# Designing a nanobody against ferrous iron transport protein A

The target is bacterial ferrous iron transport protein A.

Target sequence: MKTLDSLKVGETTKVVSVHGEHTALRRRLLDMGLTPDTEVSITRMAPLGDPIELSLRGYSLTIRKSDASLVEVL

Starting nanobody, numbered sequentially rather than by an antibody scheme: DVQLVESGGGLVQPGGSLRLSCAASGFTISTYIMSWFRQAPGKEREFIGAILSGSGSTYYADSEKGRFTISRDNSKNTLYLQMNSLRPEDTAVYYCAARNPGSREYSSGYSYWGQGTLVTVSS

Co-folded model of the target and the binder:
Amino acid sequence: MKTLDSLKVGETTKVVSVHGEHTALRRRLLDMGLTPDTEVSITRMAPLGDPIELSLRGYSLTIRKSDASLVEVL
Amino acid sequence: DVQLVESGGGLVQPGGSLRLSCAASGFTISTYIMSWFRQAPGKEREFIGAILSGSGSTYYADSEKGRFTISRDNSKNTLYLQMNSLRPEDTAVYYCAARNPGSREYSSGYSYWGQGTLVTVSS
């Protein structure tokens, strides 16, 4: 299984699903637009590789690497 | 023939630690999302946490207070639950379970379940 945290800056993929049943984190990730079939690009990483800046649906958002590890991608 | 077999349960004193094992056969655990559940007498089955296929990233139910750690050993095809600072309310039957990645739903449709191992926390 490939997850969003494994990508490098400049890579683009699609969301397959968001894991984390029984967590508020999963709800937040979905609410931020990381829903199935959404195209997402890695646009920036902080010097330590965390947090990660994404581009999706015409906007940017920043998430922790640990949060990105719950997002299954193509 | 798919099988999940939990072991390592038993009687432990409050404040103690215990490591549960879940030995898998008939499939490769690293290709599945592996989870631990528990069920105390008279209560509904409760999700503890999971380890994701491939990456090995873990997550835990929001109700979990950081006393439990999930890991796996792919060379032994075995899932583990390390339980620390055990309390009487942790007394339950503990189950491991497996589900396929790639589901577009977050429902808990688990394909395989173990028979469970009893953990009793009592002085």

All structures and outcomes described here are computed predictions, and none has been tested by experiment.

## CDR3 at the target's termini

The first mutant carries P101T. In the starting design, which serves as the parent until a mutant improves on it, Pro101 of the binder's CDR3 loop rests against the target's N-terminal Met1. With P101T in place, the binder is predicted to match the parent.

Threonine also lies against target Met1, and binder Ile33 joins it there. Elsewhere, binder Phe47 leaves target Glu21, and hydrogen bonds are lost from binder Asp62 to target His22 and from binder Arg99 to target His19. The proline ring seems unnecessary for touching the methionine, but threonine offers no net advantage, and the parent stays.

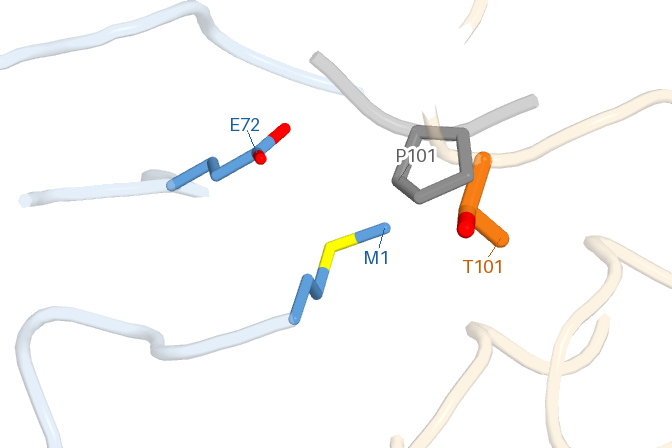
P101T beside target Met1 and Glu72, with the old side chain in gray, the new one in orange and the target's residues in blue. Throughout, dashed lines are the polar contacts of just the one model drawn; only those that persist from model to model count as bonds in the text.

Next comes G102K, at a binder glycine whose backbone forms a hydrogen bond with target Glu72. When G102K is introduced, the modelled complex is about as tight as before.

A lysine near a glutamate might suggest a salt bridge, but this one finds no lasting partner, and the backbone bond disappears. Binder Tyr59 gains a contact with target Thr23, while both it and Phe47 stop packing against target Glu21, and binder Asp62 loses its bond to target His22. Nearby opposite charges do not necessarily pair. Glycine is retained.

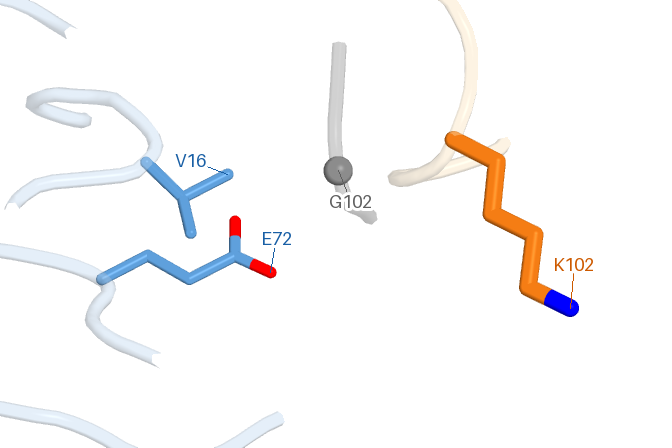
G102K with target Val16 and Glu72.

The binder is now altered by N100Q/P101T/S108G. Of the original CDR3 residues, only Pro101 has a steady partner, target Met1. The predicted grip on the target stays much as it was.

Thr101 takes over the methionine contact, while Gln100 and Gly108 remain as uninvolved as their predecessors. An unchanged set of contacts probably explains the unchanged result, and none of these replacements is carried forward.

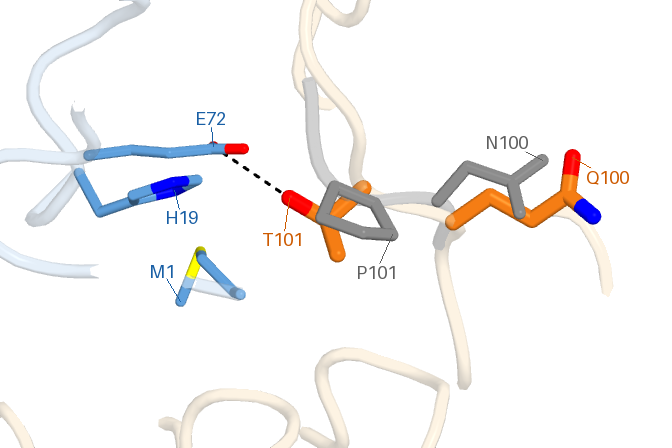
The P101T and N100Q replacements near target Met1, His19 and Glu72.

## CDR2 at the target's N-terminus

S53F puts a large aromatic side chain in CDR2, where the binder's Ser53 only grazes target Met1. With S53F in place, the binder is expected to outbind the parent.

The ring lies against target Met1, Lys2, Thr3 and Glu72. Binder Ser57 also gains a hydrogen bond to target Ser69, although binder Leu52 gives up its contact with the methionine. The likely benefit is that phenylalanine covers surface that serine cannot reach, since even charged residues offer carbon atoms to pack against. This mutant becomes the parent.

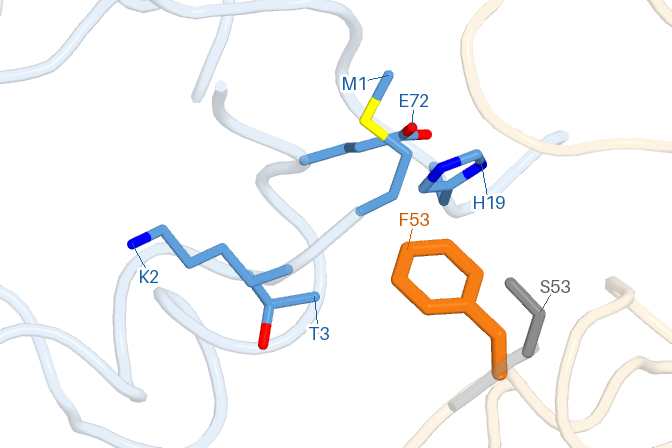
S53F with target Met1, Lys2, Thr3, His19 and Glu72.

## CDR3 around target His19 and Glu21

R99E/P101R/S103Q redistributes charge along CDR3. In the parent, Arg99 forms a hydrogen bond with target His19 and a salt bridge with target Glu21, Pro101 touches target Met1, and Ser103 brushes target Val16 and Ser17. When these replacements are introduced, the predicted complex is far weaker.

The mutant cannot be placed reliably on the target, so its contacts are unknown. A reasonable suspect is R99E, which would exchange a salt bridge for repulsion between glutamates, but its effect cannot be separated from those of its companions. The parent is kept.

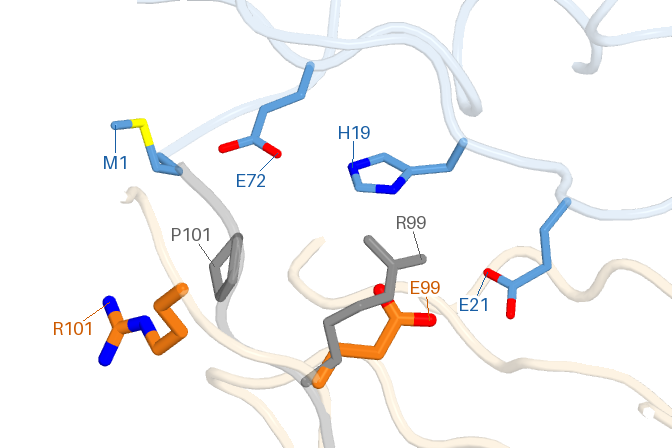
R99E and P101R, with the mutant laid onto the parent's pose, near target Met1, His19, Glu21 and Glu72.

The binder is next altered by Y110F, at a CDR3 tyrosine that hydrogen-bonds to target Glu21. Its computed grip is thereby loosened.

Phe110 makes no steady contact, and packing is also lost between binder Phe47 and target Glu21 and between binder Pro101 and target Met1. Because phenylalanine is simply tyrosine without its hydroxyl, this comparison is unusually clean: the hydroxyl's bond appears to matter, perhaps also by steadying other contacts. Tyr110 stays.

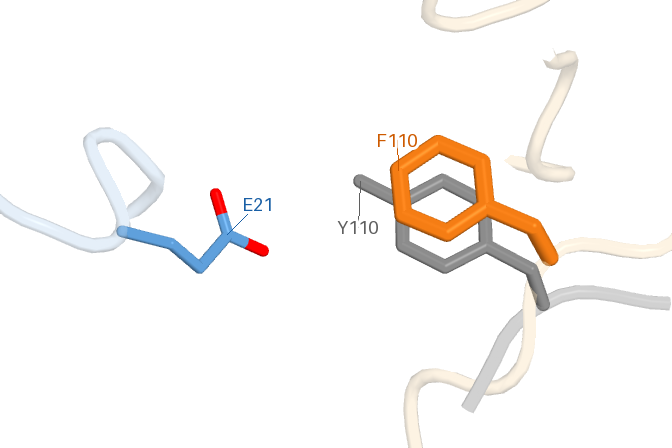
Y110F beside target Glu21.

E105P replaces a CDR3 glutamate that has no regular contact with the target. With proline in place, the binder is predicted to hold the target more tightly than the parent does.

Pro105 settles against target Glu21 and Arg26, while the salt bridge from binder Arg104 to target Asp37 is lost. The gain could come from the new packing, from a stiffer loop, or from removing a negative charge near the target's glutamate. E105P joins S53F in the parent.

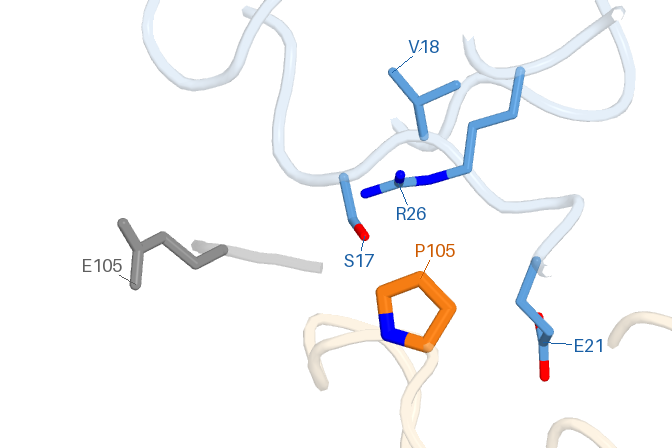
E105P, with the earlier binder laid onto the new pose, among target Ser17, Val18, Glu21 and Arg26.

## CDR2 between target Met1 and the helix at Ser69

F53N exchanges the binder ring that covers target Met1, Lys2, Thr3 and Glu72 for a small polar amide. When F53N is introduced, the complex is computed to be much weaker.

No dependable binding arrangement emerges. Loss of nonpolar packing is a plausible contributor, but the starting design docks with a serine here, so lost contacts alone do not explain the size of the drop. The parent keeps Phe53.

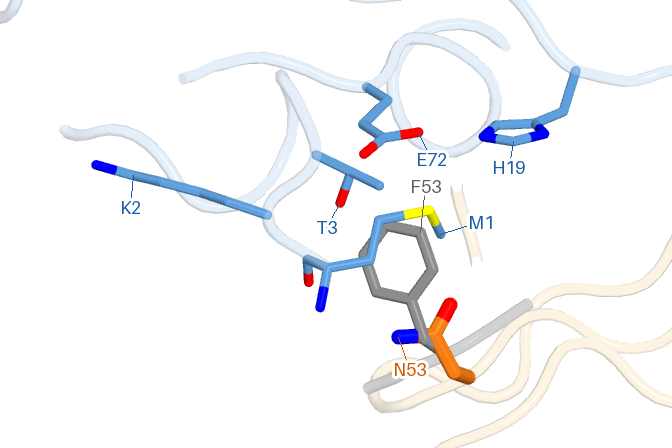
F53N with target Met1, Lys2, Thr3, His19 and Glu72.

The binder is then altered by F53Y/S57F/Y110F. The parent's Phe53 covers the target's N-terminal patch, while its Ser57 and Tyr110 hydrogen-bond to target Ser69 and Glu21, respectively. The predicted grip is greatly loosened.

How this mutant would sit on the target is uncertain. Phenylalanine side chains cannot supply either hydrogen bond, and Y110F is already unfavorable alone, but the shares of the CDR2 replacements remain unresolved. The set is dropped.

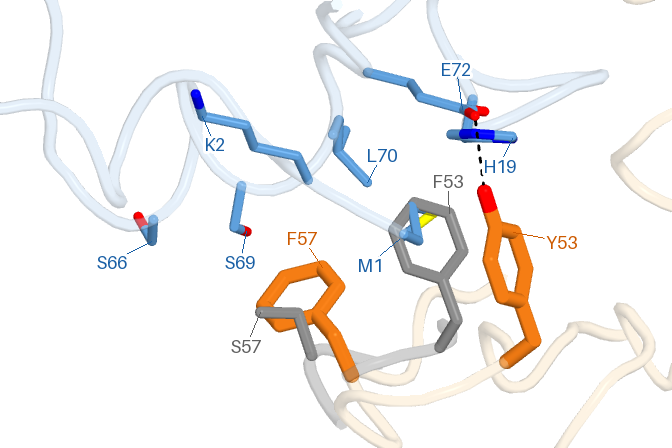
F53Y and S57F near target Met1, Lys2, Ser66, Ser69, Leu70 and Glu72.

S57Y changes only the binder serine that bonds to target Ser69. With S57Y in place, the modelled binder appears roughly to equal the parent.

Tyr57 lies along Ser66, Ser69 and Leu70 in a target helix. The new packing seems to compensate for the lost hydrogen bond, showing that the model has room for a ring here. The parent is unchanged.

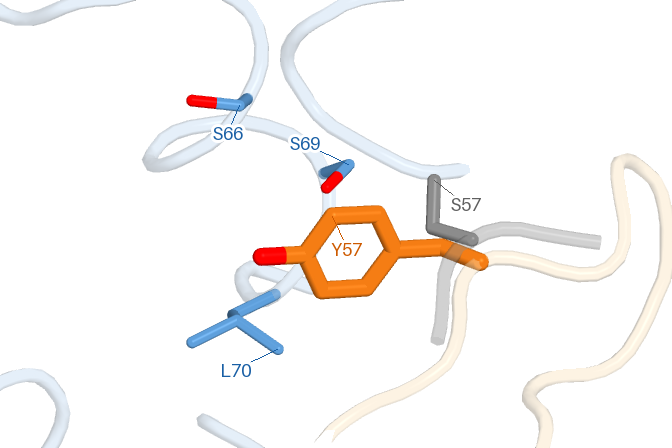
S57Y beside target Ser66, Ser69 and Leu70.

F53P/S57Y/G109S involves the binder's Phe53 on the N-terminal patch, its Ser57 bonded to target Ser69, and its Gly109, which has no steady partner. When this combination is introduced, the predicted complex is tighter.

Pro53 touches only target Met1, Tyr57 rests on target Ser69 and Leu70, and Ser109 makes no lasting contact. Binder Leu52 trades target Leu70 for Met1. These contacts do not readily explain the gain, since position 53 now covers less of the target. Adding a proline and removing a glycine may favor loop shapes suited to binding, but no single replacement can take the credit. All three enter the parent.

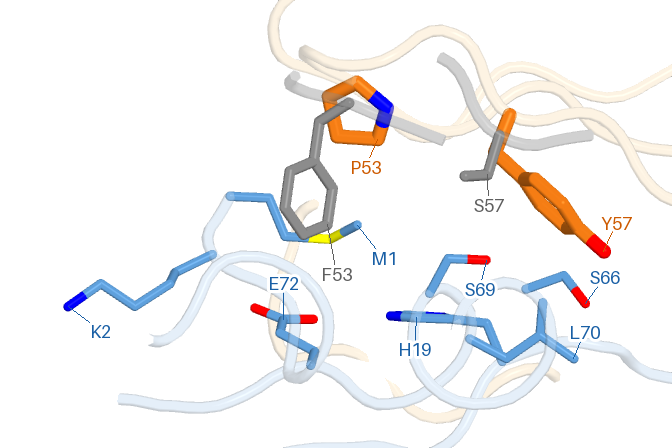
F53P and S57Y with target Met1, Lys2, Ser66, Ser69, Leu70 and Glu72.

## CDR2 and CDR3 across target Met1 and the His19 loop

The binder is altered by P101G/R104I/P105Y. In the current parent, Pro101 contacts target Met1, Arg104 leans on target Pro36, and Pro105 meets target Glu21 and Arg26. The modelled grip becomes far looser.

No trustworthy pose is available to inspect. Removing both prolines may leave CDR3 too flexible, and tyrosine may be too bulky for the site that Pro105 occupies, although a role for R104I cannot be excluded. The parent stands.

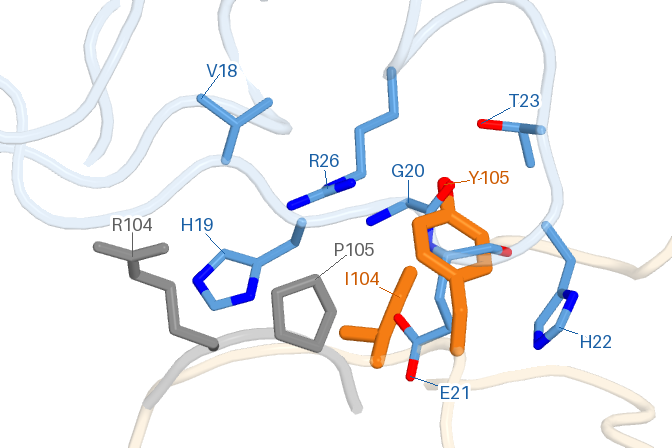
P105Y and R104I, with the mutant laid onto the parent's pose, beside target Val18 through Thr23 and Arg26.

P53I replaces the binder proline on target Met1 with a branched hydrophobic residue. With P53I in place, the binder is predicted to underperform the parent.

Isoleucine still touches the methionine, but binder Ile33 in CDR1 loses its contact with target His19. Hydrophobicity alone therefore seems insufficient at position 53, and proline may contribute through backbone shape. Pro53 is kept.

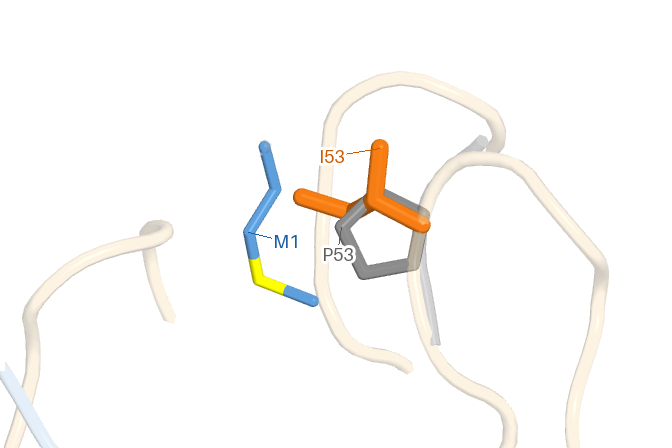
P53I beside target Met1.

R99Y changes the binder arginine that engages both His19 and Glu21 of the target. When R99Y is introduced, the complex is expected to be far weaker.

The mutant has no well-defined position on the target. Tyrosine can donate a hydrogen bond, but it lacks the positive charge needed for a salt bridge. A need for that charge would also fit the earlier mutant containing R99E. Arg99 remains.

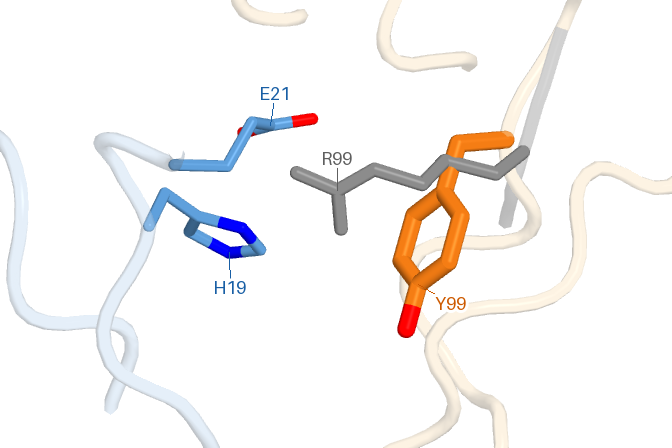
R99Y, with the mutant laid onto the parent's pose, next to target His19 and Glu21.

The binder is altered by L52Y, at a CDR2 leucine that nestles against target Met1 and His19. Its predicted hold on the target is thereby sharply weakened.

The modelling does not settle on a bound arrangement. One inference is that a longer, rigid ring with a polar tip fits poorly in the space that leucine fills. Leu52 is retained.

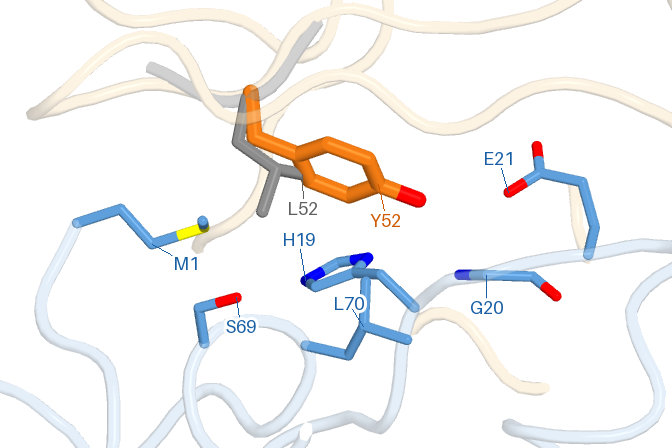
L52Y, with the mutant laid onto the parent's pose, among target Met1, His19, Gly20, Glu21, Ser69 and Leu70.

P53Y/Y59N/Y106E spans both loops. Binder Pro53 touches target Met1, and binder Tyr106 has no steady contact. Binder Tyr59 lies across target His19, Gly20, Glu21 and Leu70, hydrogen-bonding to Glu21 and to the backbone of Gly20. With these replacements in place, the binder is predicted to fall far short of the parent.

Its contacts cannot be assigned with confidence. Asparagine is probably too short to reproduce the interactions of Tyr59, but losing Pro53 or adding a negative charge could also matter. None of the replacements is adopted.

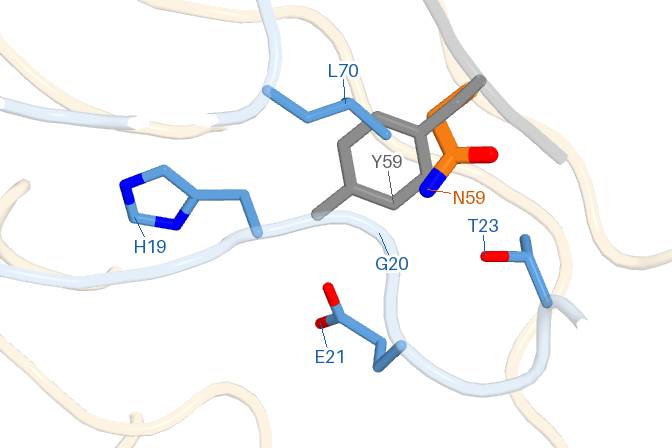
Y59N, with the mutant laid onto the parent's pose, near target His19, Gly20, Glu21, Thr23 and Leu70.

Y59Q/R104L/P105Q changes that same binder tyrosine, together with Arg104 on target Pro36 and Pro105 on target Glu21 and Arg26. When the set is introduced, the computed complex is much weaker.

Again there is no reliable pose. Glutamine can form hydrogen bonds, but it offers neither tyrosine's flat face nor proline's constraint, and either loss could contribute, as could R104L. The parent stays.

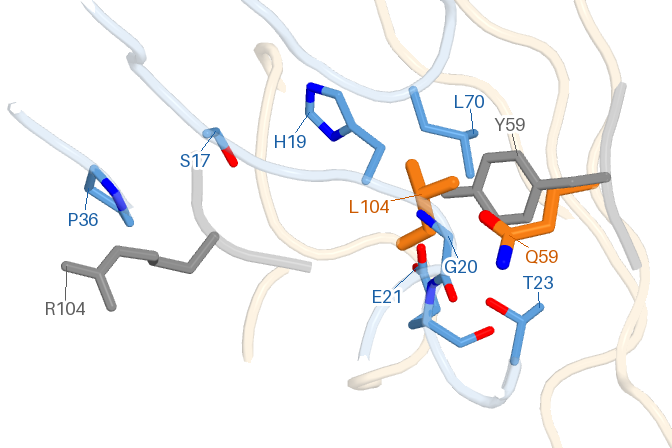
Y59Q and R104L, with the mutant laid onto the parent's pose, near target His19, Gly20, Glu21, Pro36 and Leu70.

## The whole interface

The best design overall carries S53P/S57Y/E105P/G109S relative to the start. It is predicted to bind far better than the starting nanobody, and its interface is modelled with confidence.

Its sequence is: DVQLVESGGGLVQPGGSLRLSCAASGFTISTYIMSWFRQAPGKEREFIGAILPGSGYTYYADSEKGRFTISRDNSKNTLYLQMNSLRPEDTAVYYCAARNPGSRPYSSSYSYWGQGTLVTVSS

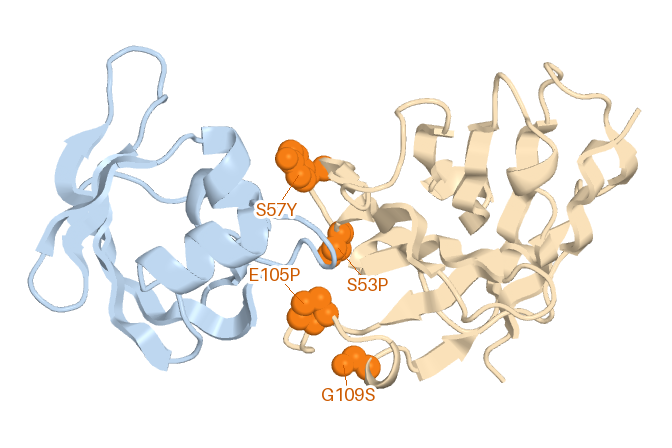
The final complex, with the target in pale blue, the binder in pale orange and the side chains that differ from the start as orange spheres.

The predictions favor a binder that surrounds target His19 and Glu21 with complementary partners: a positively charged arginine at 99, a tyrosine hydroxyl at 110, and a tyrosine at 59 that both packs and hydrogen-bonds. Single replacements support the first two, whereas the case for Tyr59 rests on its contacts and on combined mutants. Binder Ile33 and the framework residues Phe47 and Asp62 also meet this target loop, though their preferences are untested.

Around that center, the models favor compact nonpolar side chains on the binder: leucine at 52, proline rather than glutamate at 105, and proline at 53 in the company of Tyr57 and Ser109. Phenylalanine also improves on serine at 53. Position 57 accepts serine or tyrosine, and position 101 accepts proline or threonine.

The changes to avoid, on these predictions, are removing the binder's charge at 99 or its hydroxyl at 110, enlarging Leu52 to tyrosine, and placing asparagine at 53, where isoleucine is also a step down from proline.